The target is a DUF5082 domain-containing protein from Ligilactobacillus.

Target sequence: MTPEEALVERMAKVAAHNAAVHQHNAAIERKIEKLKQAINRLTAVQAELDGLKIDKIQHGGENVWRGNVYREHQQKVGYVKDDIDGFSSLMGDAFEDYSNTISRLKSEKKSYWIT

Starting nanobody (VHH) sequence: QVQLVESGGGLVQPGGSLRLSCAASGFSFSSGNTIILGWFRQAPGQGLEAVAAINTYDVMAYYADSVKGRFTISRDNSKNTLYLQMNSLRAEDTAVYYCAARIWTLRGGSTSYLYWGQGTLVTVSS

Predicted complex (target, then binder):
């Protein structure tokens, strides 16, 4: 094998390797993008919930709520508030899990060969 | 002592533009904690509305339907400052605008704290 033939063969192997790396890394980047989009959708939900003033639900129609009806409303508002707090806790866990998964995926990217 | 300080509100004509700033202190946007930064507004006689939000991953921003295409949320981590660029302003955008930050702890992600600024008034009027 001549030096020129060996160089051409090596260049072909480098090109094949780098094409495979490109496909591998592109797949990882697509997974990372989907996780970032999921984080964004969860962010939107949390922001909308933070804008809901539960106290305003408690004040809505107070003049119409008396006795047992008022107590029942206050109890239902308490359940909603507990559910919203539980969602914020699950959001924190989800953000951490997605962030860790993104970090792991980034570490799985492969290096290109240089000639 | 977390603090959020809004600025940049004022009187502007319909169709005009305004840029709000929110300087944060007592925590860092780059801390590694999960953080949601947001703008909220309250018009006279109305409830609080989430306008826009961005998270620590900064991939996509959330916008309320009423402001999509007109408002842009952004942040500058080096200045620890959140921004809201408001274009094509309408009378219906008149409100007190609040900056908010929800910060999760790194340990388990279960506990979070929600902090509010004092607000800045935006008036859109001829």
């Amino acid at each position: 094998m001549t030096p020129e033939e060996a160089l051409v063969e090596r260049m072909a192997k480098v090109a094949a390797h780098n094409a495979a790396v490109h496909q591998h890394n592109a797949a990882i980047e697509r997974k990372i993008e989907k996780l970032k989009q999921a984080i964004n959708r969860l962010t939107a939900v949390q922001a909308e919930l933070d804008g809901l003033k539960i106290d305003k639900i408690q004040h809505g129609g107070e003049n119409v709520w008396r006795g047992n009806v008022y107590r029942e409303h206050q109890q239902k508002v308490g359940y909603v508030k507990d559910d919203i707090d539980g969602f914020s806790s699950l959001m924190g866990d989800a953000f951490e899990d997605y962030s860790n998964t993104i970090s792991r995926l980034k570490s799985e990217k492969k290096s290109y060969w240089i000639t | 002592q977390v603090q959020l300080v809004e600025s940049g509100g004022g009187l502007v004509q319909p169709g005009g533009s305004l840029r709000l700033s929110c300087a944060a202190s007592g925590f860092s946007f780059s801390s590694g904690n999960t953080i949601i930064l947001g703008w909220f507004r309250q018009a006279p006689g109305q409830g609080l509305e989430a306008v826009a939000a961005i998270n620590t991953y900064d991939v996509m921003a959330y916008y309320a339907d009423s402001v999509k295409g007109r408002f842009t949320i952004s942040r500058d981590n080096s200045k620890n400052t959140l921004y809201l660029q408001m274009n094509s302003l309408r009378a219906e955008d008149t409100a007190v605008y609040y900056c908010a930050a929800r910060i999760w702890t790194l340990r388990g992600g279960s506990t979070s704290y929600l902090y509010w600024g004092q607000g800045t008034l935006v008036t859109v009027s001829s």

All structures and binding effects described here are computed, and none has been measured.

The first round makes the substitution R102L in the binder's CDR3 (numbering runs sequentially along each chain), and the variant is predicted to bind far worse than the start. R102 lies against target Q46 and D50 and forms a salt bridge with D50. Leucine is shorter and uncharged, and with it the nanobody cannot be placed reliably on the target. The lost charge pair is a likely cause, although there are no dependable new contacts to examine. Arginine stays.

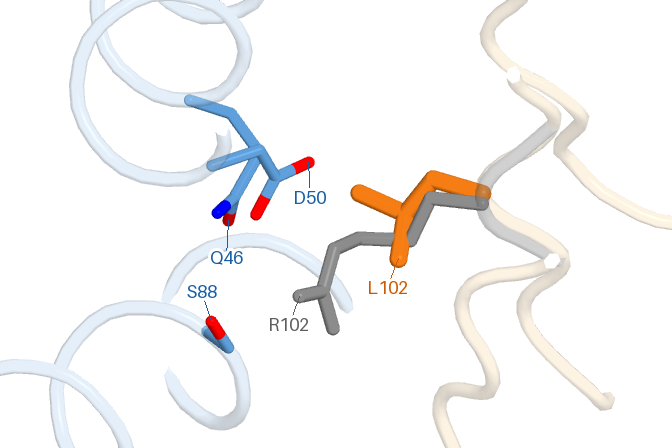
R102L laid onto the earlier design's pose, with the old side chain in gray, the new one in orange and target Q46, D50 and S88 in blue. Throughout, dashed lines are the polar contacts of just the one model drawn; the text goes by what most predictions agree on, which may be fewer bonds.

Next comes N55E in CDR2, which ranks about the same as the start. The asparagine rests against target T43 and hydrogen-bonds to it, whereas the longer glutamate meets target I39 instead. Binder W104 also loses its contact with target F95. The gain and the losses appear to balance, and N55 is retained.

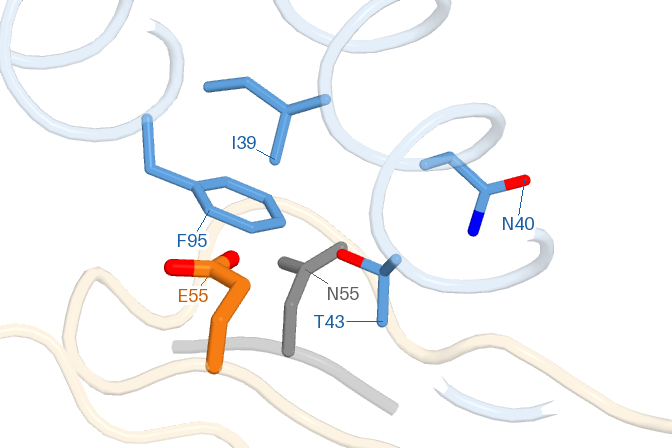
N55E with target I39, N40, T43 and F95.

With L114H in CDR3, predicted affinity is essentially unchanged. Leucine sits against target D50, and histidine keeps that contact while adding a hydrogen bond to it. A polar group must give up bonds to water in order to bond across an interface, which may explain why the addition brings no clear benefit. The substitution is not kept.

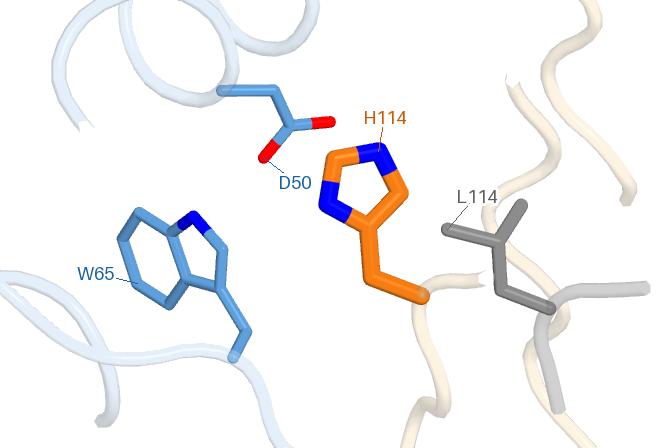
L114H with target D50 and W65.

Round four tries I36A in CDR1, and predicted affinity falls sharply. Isoleucine fits against target T43, Q46 and F95, supplying a branched, nonpolar surface beside the aromatic ring. The alanine variant has no trustworthy modelled position on the target. A lone methyl group probably leaves too much of this space unfilled, and the start remains the best design so far.

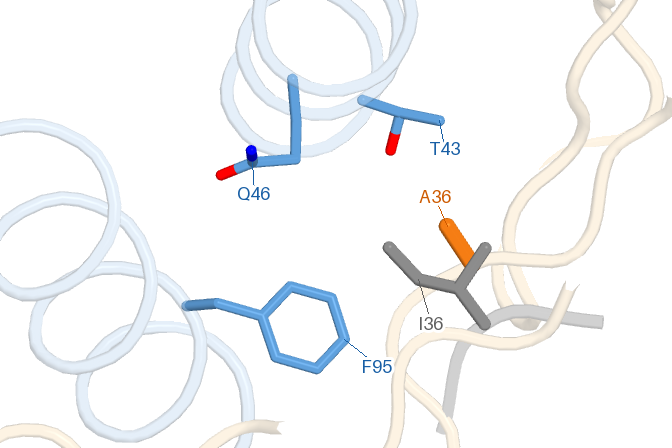
I36A with target T43, Q46 and F95.

G109Q, in CDR3, makes no appreciable difference to the ranking. The glycine only grazes target G92, D93 and E96, and glutamine has just a marginal contact with D93. This part of the loop seems to lie at the rim of the interface, where a larger side chain has room but little to hold. Glycine stays.

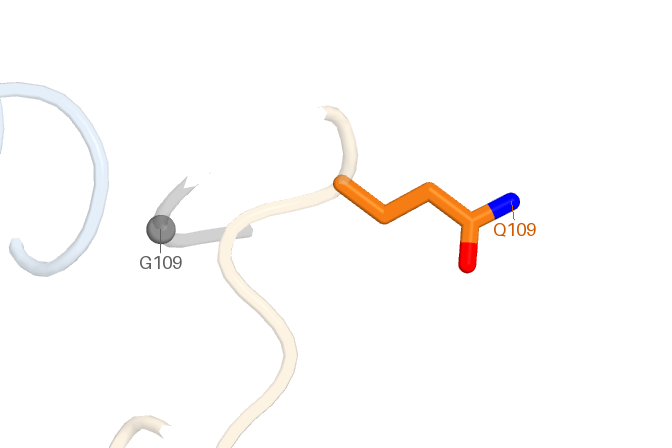
G109Q with the old binder laid onto the new pose and no target residue close enough to be drawn.

In round six, the CDR2 variant Y62K is predicted to bind about as well as the start. Tyrosine contacts target A44 and E48 and hydrogen-bonds to E48. Lysine lies along target N40 and A44, while binder A50 comes into contact with target E48. Opposite charges do not automatically pair, and no salt bridge appears between the lysine and E48. The new packing may offset the lost hydrogen bond, but Y62 is kept.

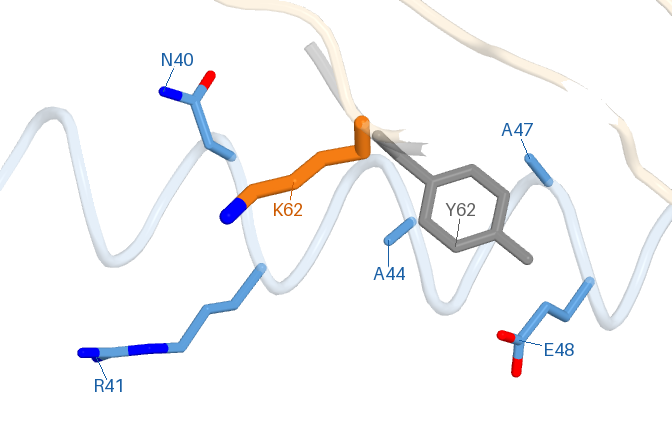
Y62K with target N40, R41, A44, A47 and E48.

The neighbouring substitution A61S also ranks level with the start. Alanine and serine both make only glancing contact with target N40, so the added hydroxyl has no evident partner. Elsewhere, binder W116 comes to rest against target D50, without apparent benefit. The design keeps A61.

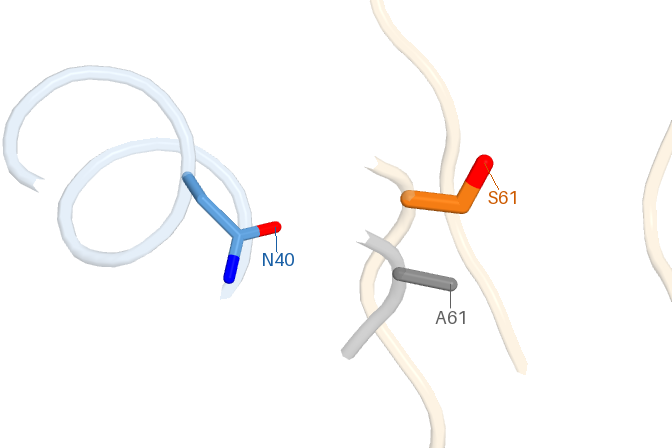
A61S beside target N40.

Round eight returns to binder position 109 with G109Y, and predicted affinity holds steady. Where glycine skims target G92, D93 and E96, tyrosine brushes target S89 and D93. An aromatic ring usually helps when it can be buried against another surface, and this one seems to find nowhere to settle. It is not carried forward.

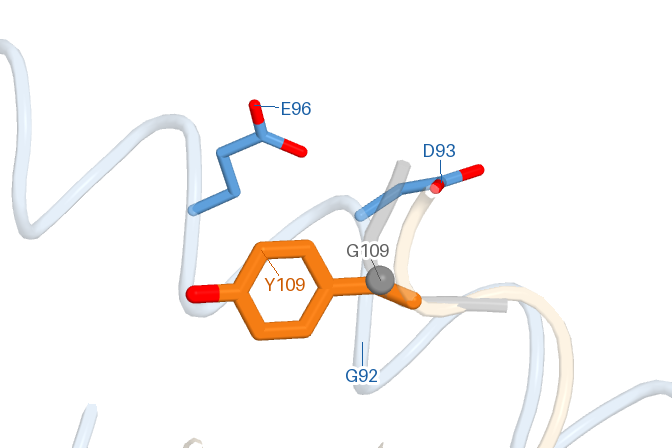
G109Y with target G92, D93 and E96.

Round nine tests I36T, which ranks about the same as the start. The isoleucine's close fit with target T43, Q46 and F95 dwindles to light contact with T43 and F95. Meanwhile CDR3 gains hydrogen bonds, from binder R102 and S112 to target S88 and from binder S110 to target S89. These may compensate, and threonine, unlike alanine, retains some of isoleucine's branched shape. I36 remains in place.

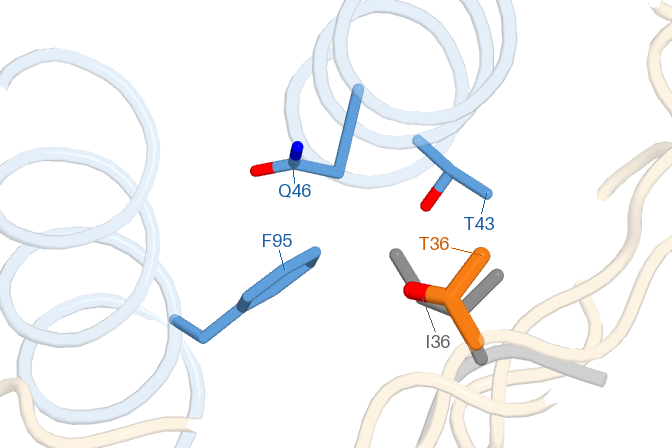
I36T with target T43, Q46 and F95.

Round ten makes Y57N in CDR2, and this variant is predicted to bind better. Tyrosine lies against target I39 and S99 and hydrogen-bonds to S99. Asparagine preserves the hydrogen bond with a much smaller side chain, and the nanobody shifts on the target. Binder N55 now reaches target I39, binder A50 meets target E48, and binder S112 hydrogen-bonds to target S88. Removing the ring plausibly lets the wider binding surface settle against the target's helices, so the benefit may arise largely away from the substituted residue. Y57N becomes the best design so far.

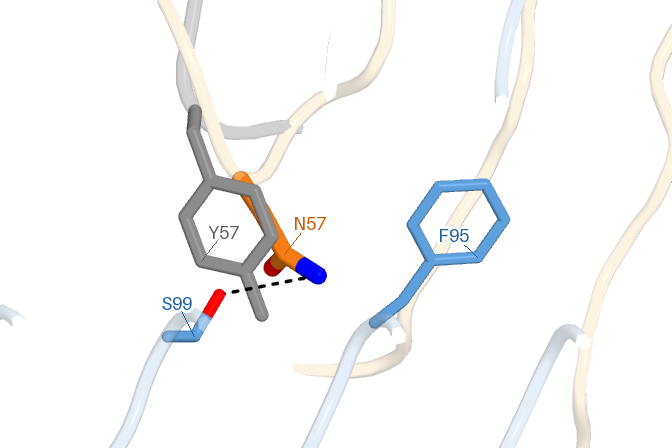
Y57N with target F95 and S99, the old binder laid onto the new pose.

On that background, D58E in CDR2 leaves predicted affinity about where it was. Aspartate contacts target K36, and the longer glutamate both keeps the contact and forms a salt bridge with it. However, binder N55 loses its hydrogen bond to target T43. Surface salt bridges are often worth little because water competes for both charges, and any gain here may be cancelled by that loss. The substitution is dropped.

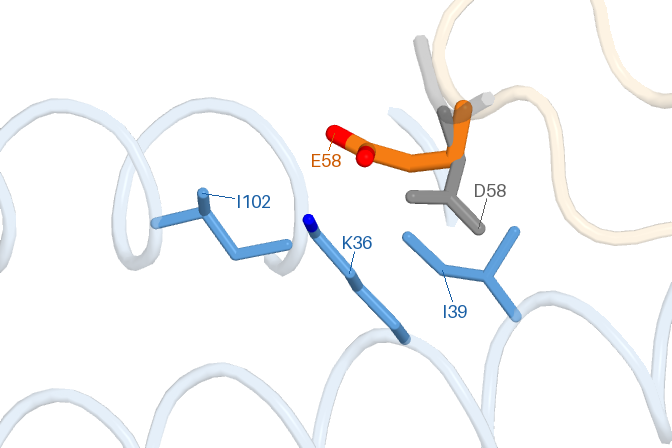
D58E with target K36, I39 and I102.

S110Q, in CDR3, ranks alongside the best design so far. Serine has only faint contact with target I84 and S89, and glutamine is similarly loose near target D83, S89 and D93. The extra reach produces no firm interaction, and the design keeps S110.

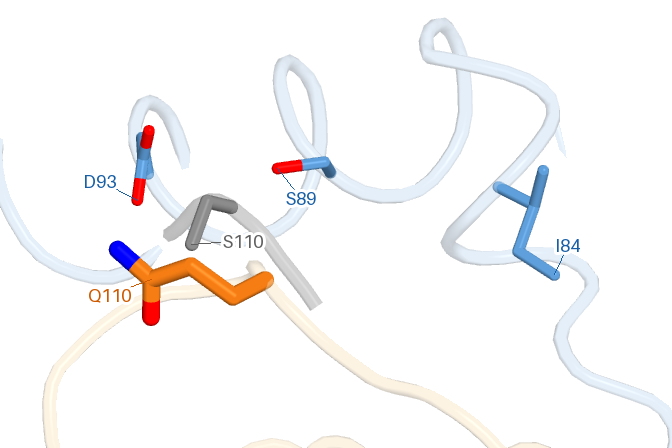
S110Q with target I84, S89 and D93.

Round thirteen tries D58V, and predicted affinity rises. Valine keeps the aspartate's contact with target K36 and extends it to target I39, while binder Y62 gains a backbone hydrogen bond with target N40. Lysine carries its charge at the end of a long hydrocarbon stem, and that stem can form a nonpolar patch with a nearby isoleucine. Since glutamate makes a salt bridge from this position without improving the ranking, covering the patch appears more useful here than pairing with the charge. D58V is carried forward with Y57N.

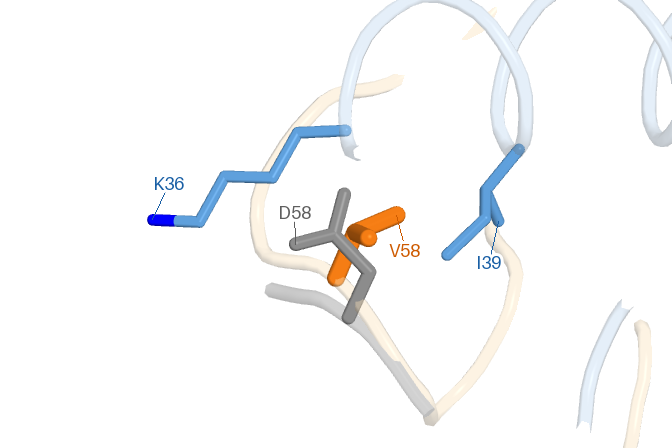
D58V with target K36 and I39.

Y62W follows, with no clear change in predicted binding. The tyrosine now has a backbone hydrogen bond with target N40, a contact with target A44 and a hydrogen bond to target E48. Tryptophan retains only the A44 contact, and binder L114 picks up target V80. Together with the lysine result, this suggests that the hydrogen bonds at position 62 are dispensable or readily offset. Tyrosine stays.

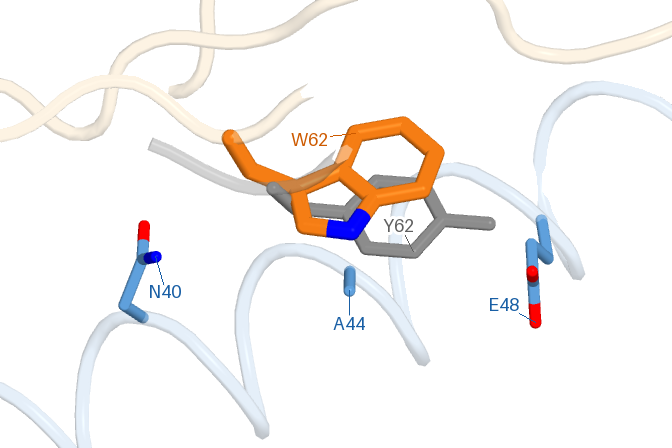
Y62W with target N40, A44 and E48.

Round fifteen repeats I36T, now alongside Y57N and D58V, and the variant is predicted to bind more weakly. Threonine still meets target T43 and F95 but loses target Q46. The nanobody moves, and binder S110 gains contact and a hydrogen bond with target S89, while binder N55 loses its hydrogen bond to target T43. The same substitution is neutral in round nine, so its cost depends on the surrounding design. Perhaps there is less compensation available now, as the bond from binder S112 to target S88 already arrives with Y57N. Isoleucine is retained.

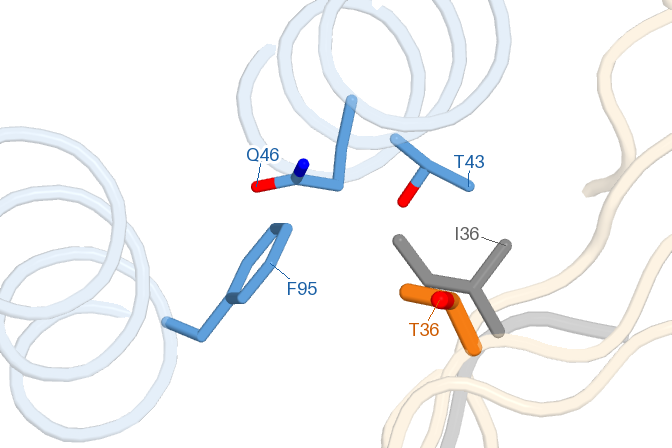
I36T shown with target T43, Q46 and F95.

With V59D in CDR2, the nanobody is predicted to bind more tightly. V59 touches target K36 in the starting design, but has no consistent partner in the best design so far. Aspartate forms a salt bridge with K36, apparently outweighing the loss of the backbone hydrogen bond between binder Y62 and target N40. The lysine is now engaged in complementary ways, through packing with binder V58 and through charge with binder D59. V59D joins the best design so far.

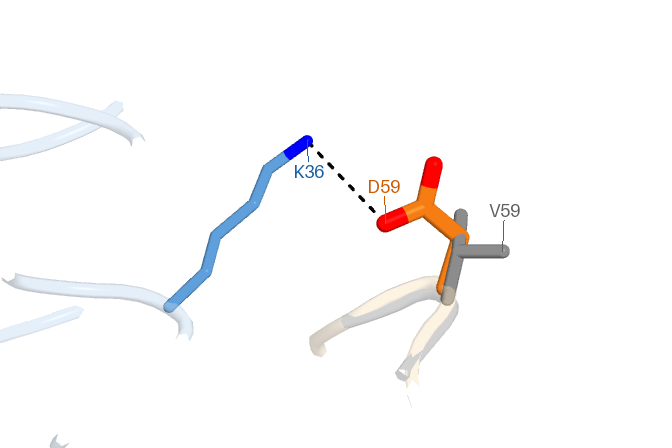
V59D beside target K36.

Round seventeen makes S110G, and the ranking hardly moves. Serine at this stage only skirts target D83 and S89, and glycine stays in slight contact with S89. Neither lengthening this side chain nor removing it has much effect, which suggests that it contributes little. S110 stays.

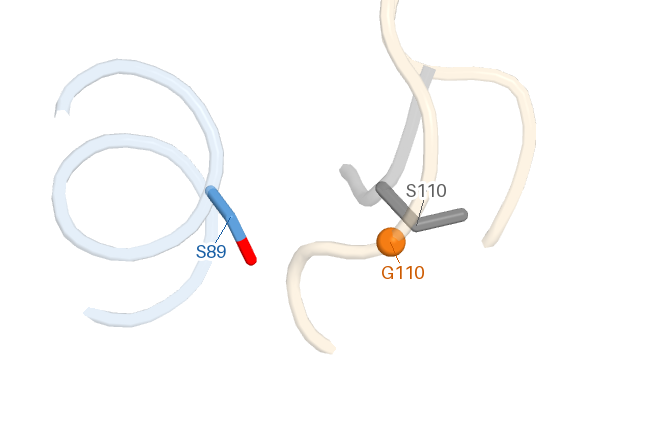
S110G beside target S89.

The G109K variant is predicted to bind about as tightly as the best design so far. Glycine makes passing contacts with target S88, S89, G92, D93 and E96, whereas lysine has no lasting contact at all. Despite the nearby acidic residues, its flexible side chain probably remains in solvent. The substitution is not kept.

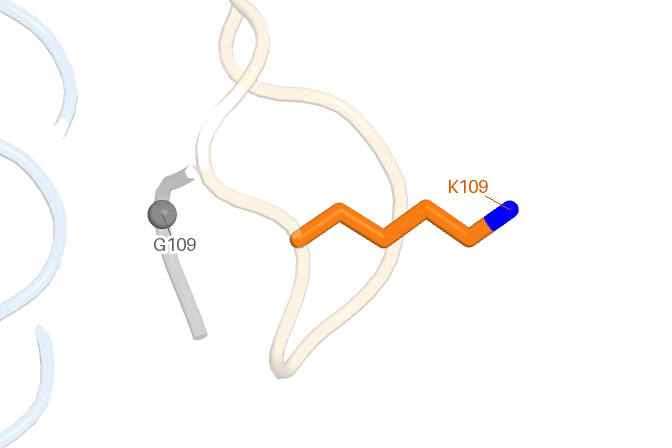
G109K with the old binder laid onto the new pose and no target residue near enough to show.

The best design overall carries Y57N, D58V and V59D. It ranks far better than the start, and its interface is predicted with moderate confidence.

Final sequence: QVQLVESGGGLVQPGGSLRLSCAASGFSFSSGNTIILGWFRQAPGQGLEAVAAINTNVDMAYYADSVKGRFTISRDNSKNTLYLQMNSLRAEDTAVYYCAARIWTLRGGSTSYLYWGQGTLVTVSS

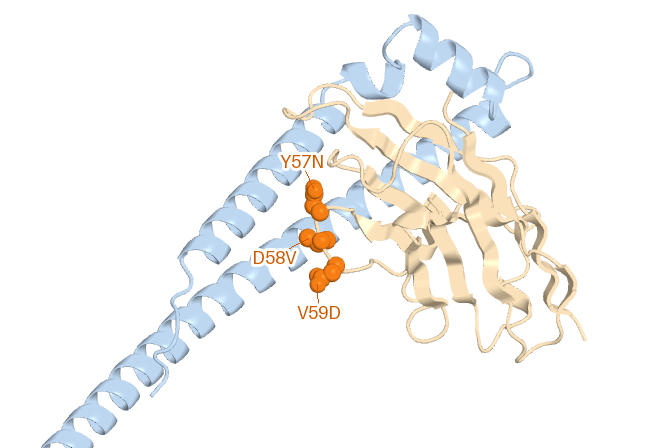
The whole final complex, with the target in pale blue, the binder in pale orange and the side chains that differ from the start as orange spheres.

Against this largely helical site, the predictions favor a binder that keeps arginine at 102, paired with target D50, and a branched hydrophobic side chain at 36, where isoleucine meets target T43, Q46 and F95. Binder T34 and W104 also lie against F95, and framework residues F40, L48 and W116 cover parts of the target from A47 to I57. None of those positions is varied, so their importance is inferred from contacts alone.

In CDR2, the predictions favor a compact hydrogen-bonding residue at 57 facing target S99, a small hydrophobic one at 58 against target K36 and I39, and an acidic one at 59 to pair with K36. They argue against trading R102 for leucine or shrinking binder I36, where alanine is very costly and threonine is tolerated only in the starting background. Binder positions 55, 61, 62 and 114 accept the alternatives tried without improving, and added bulk or charge at the loosely engaged positions 109 and 110 brings no predicted gain.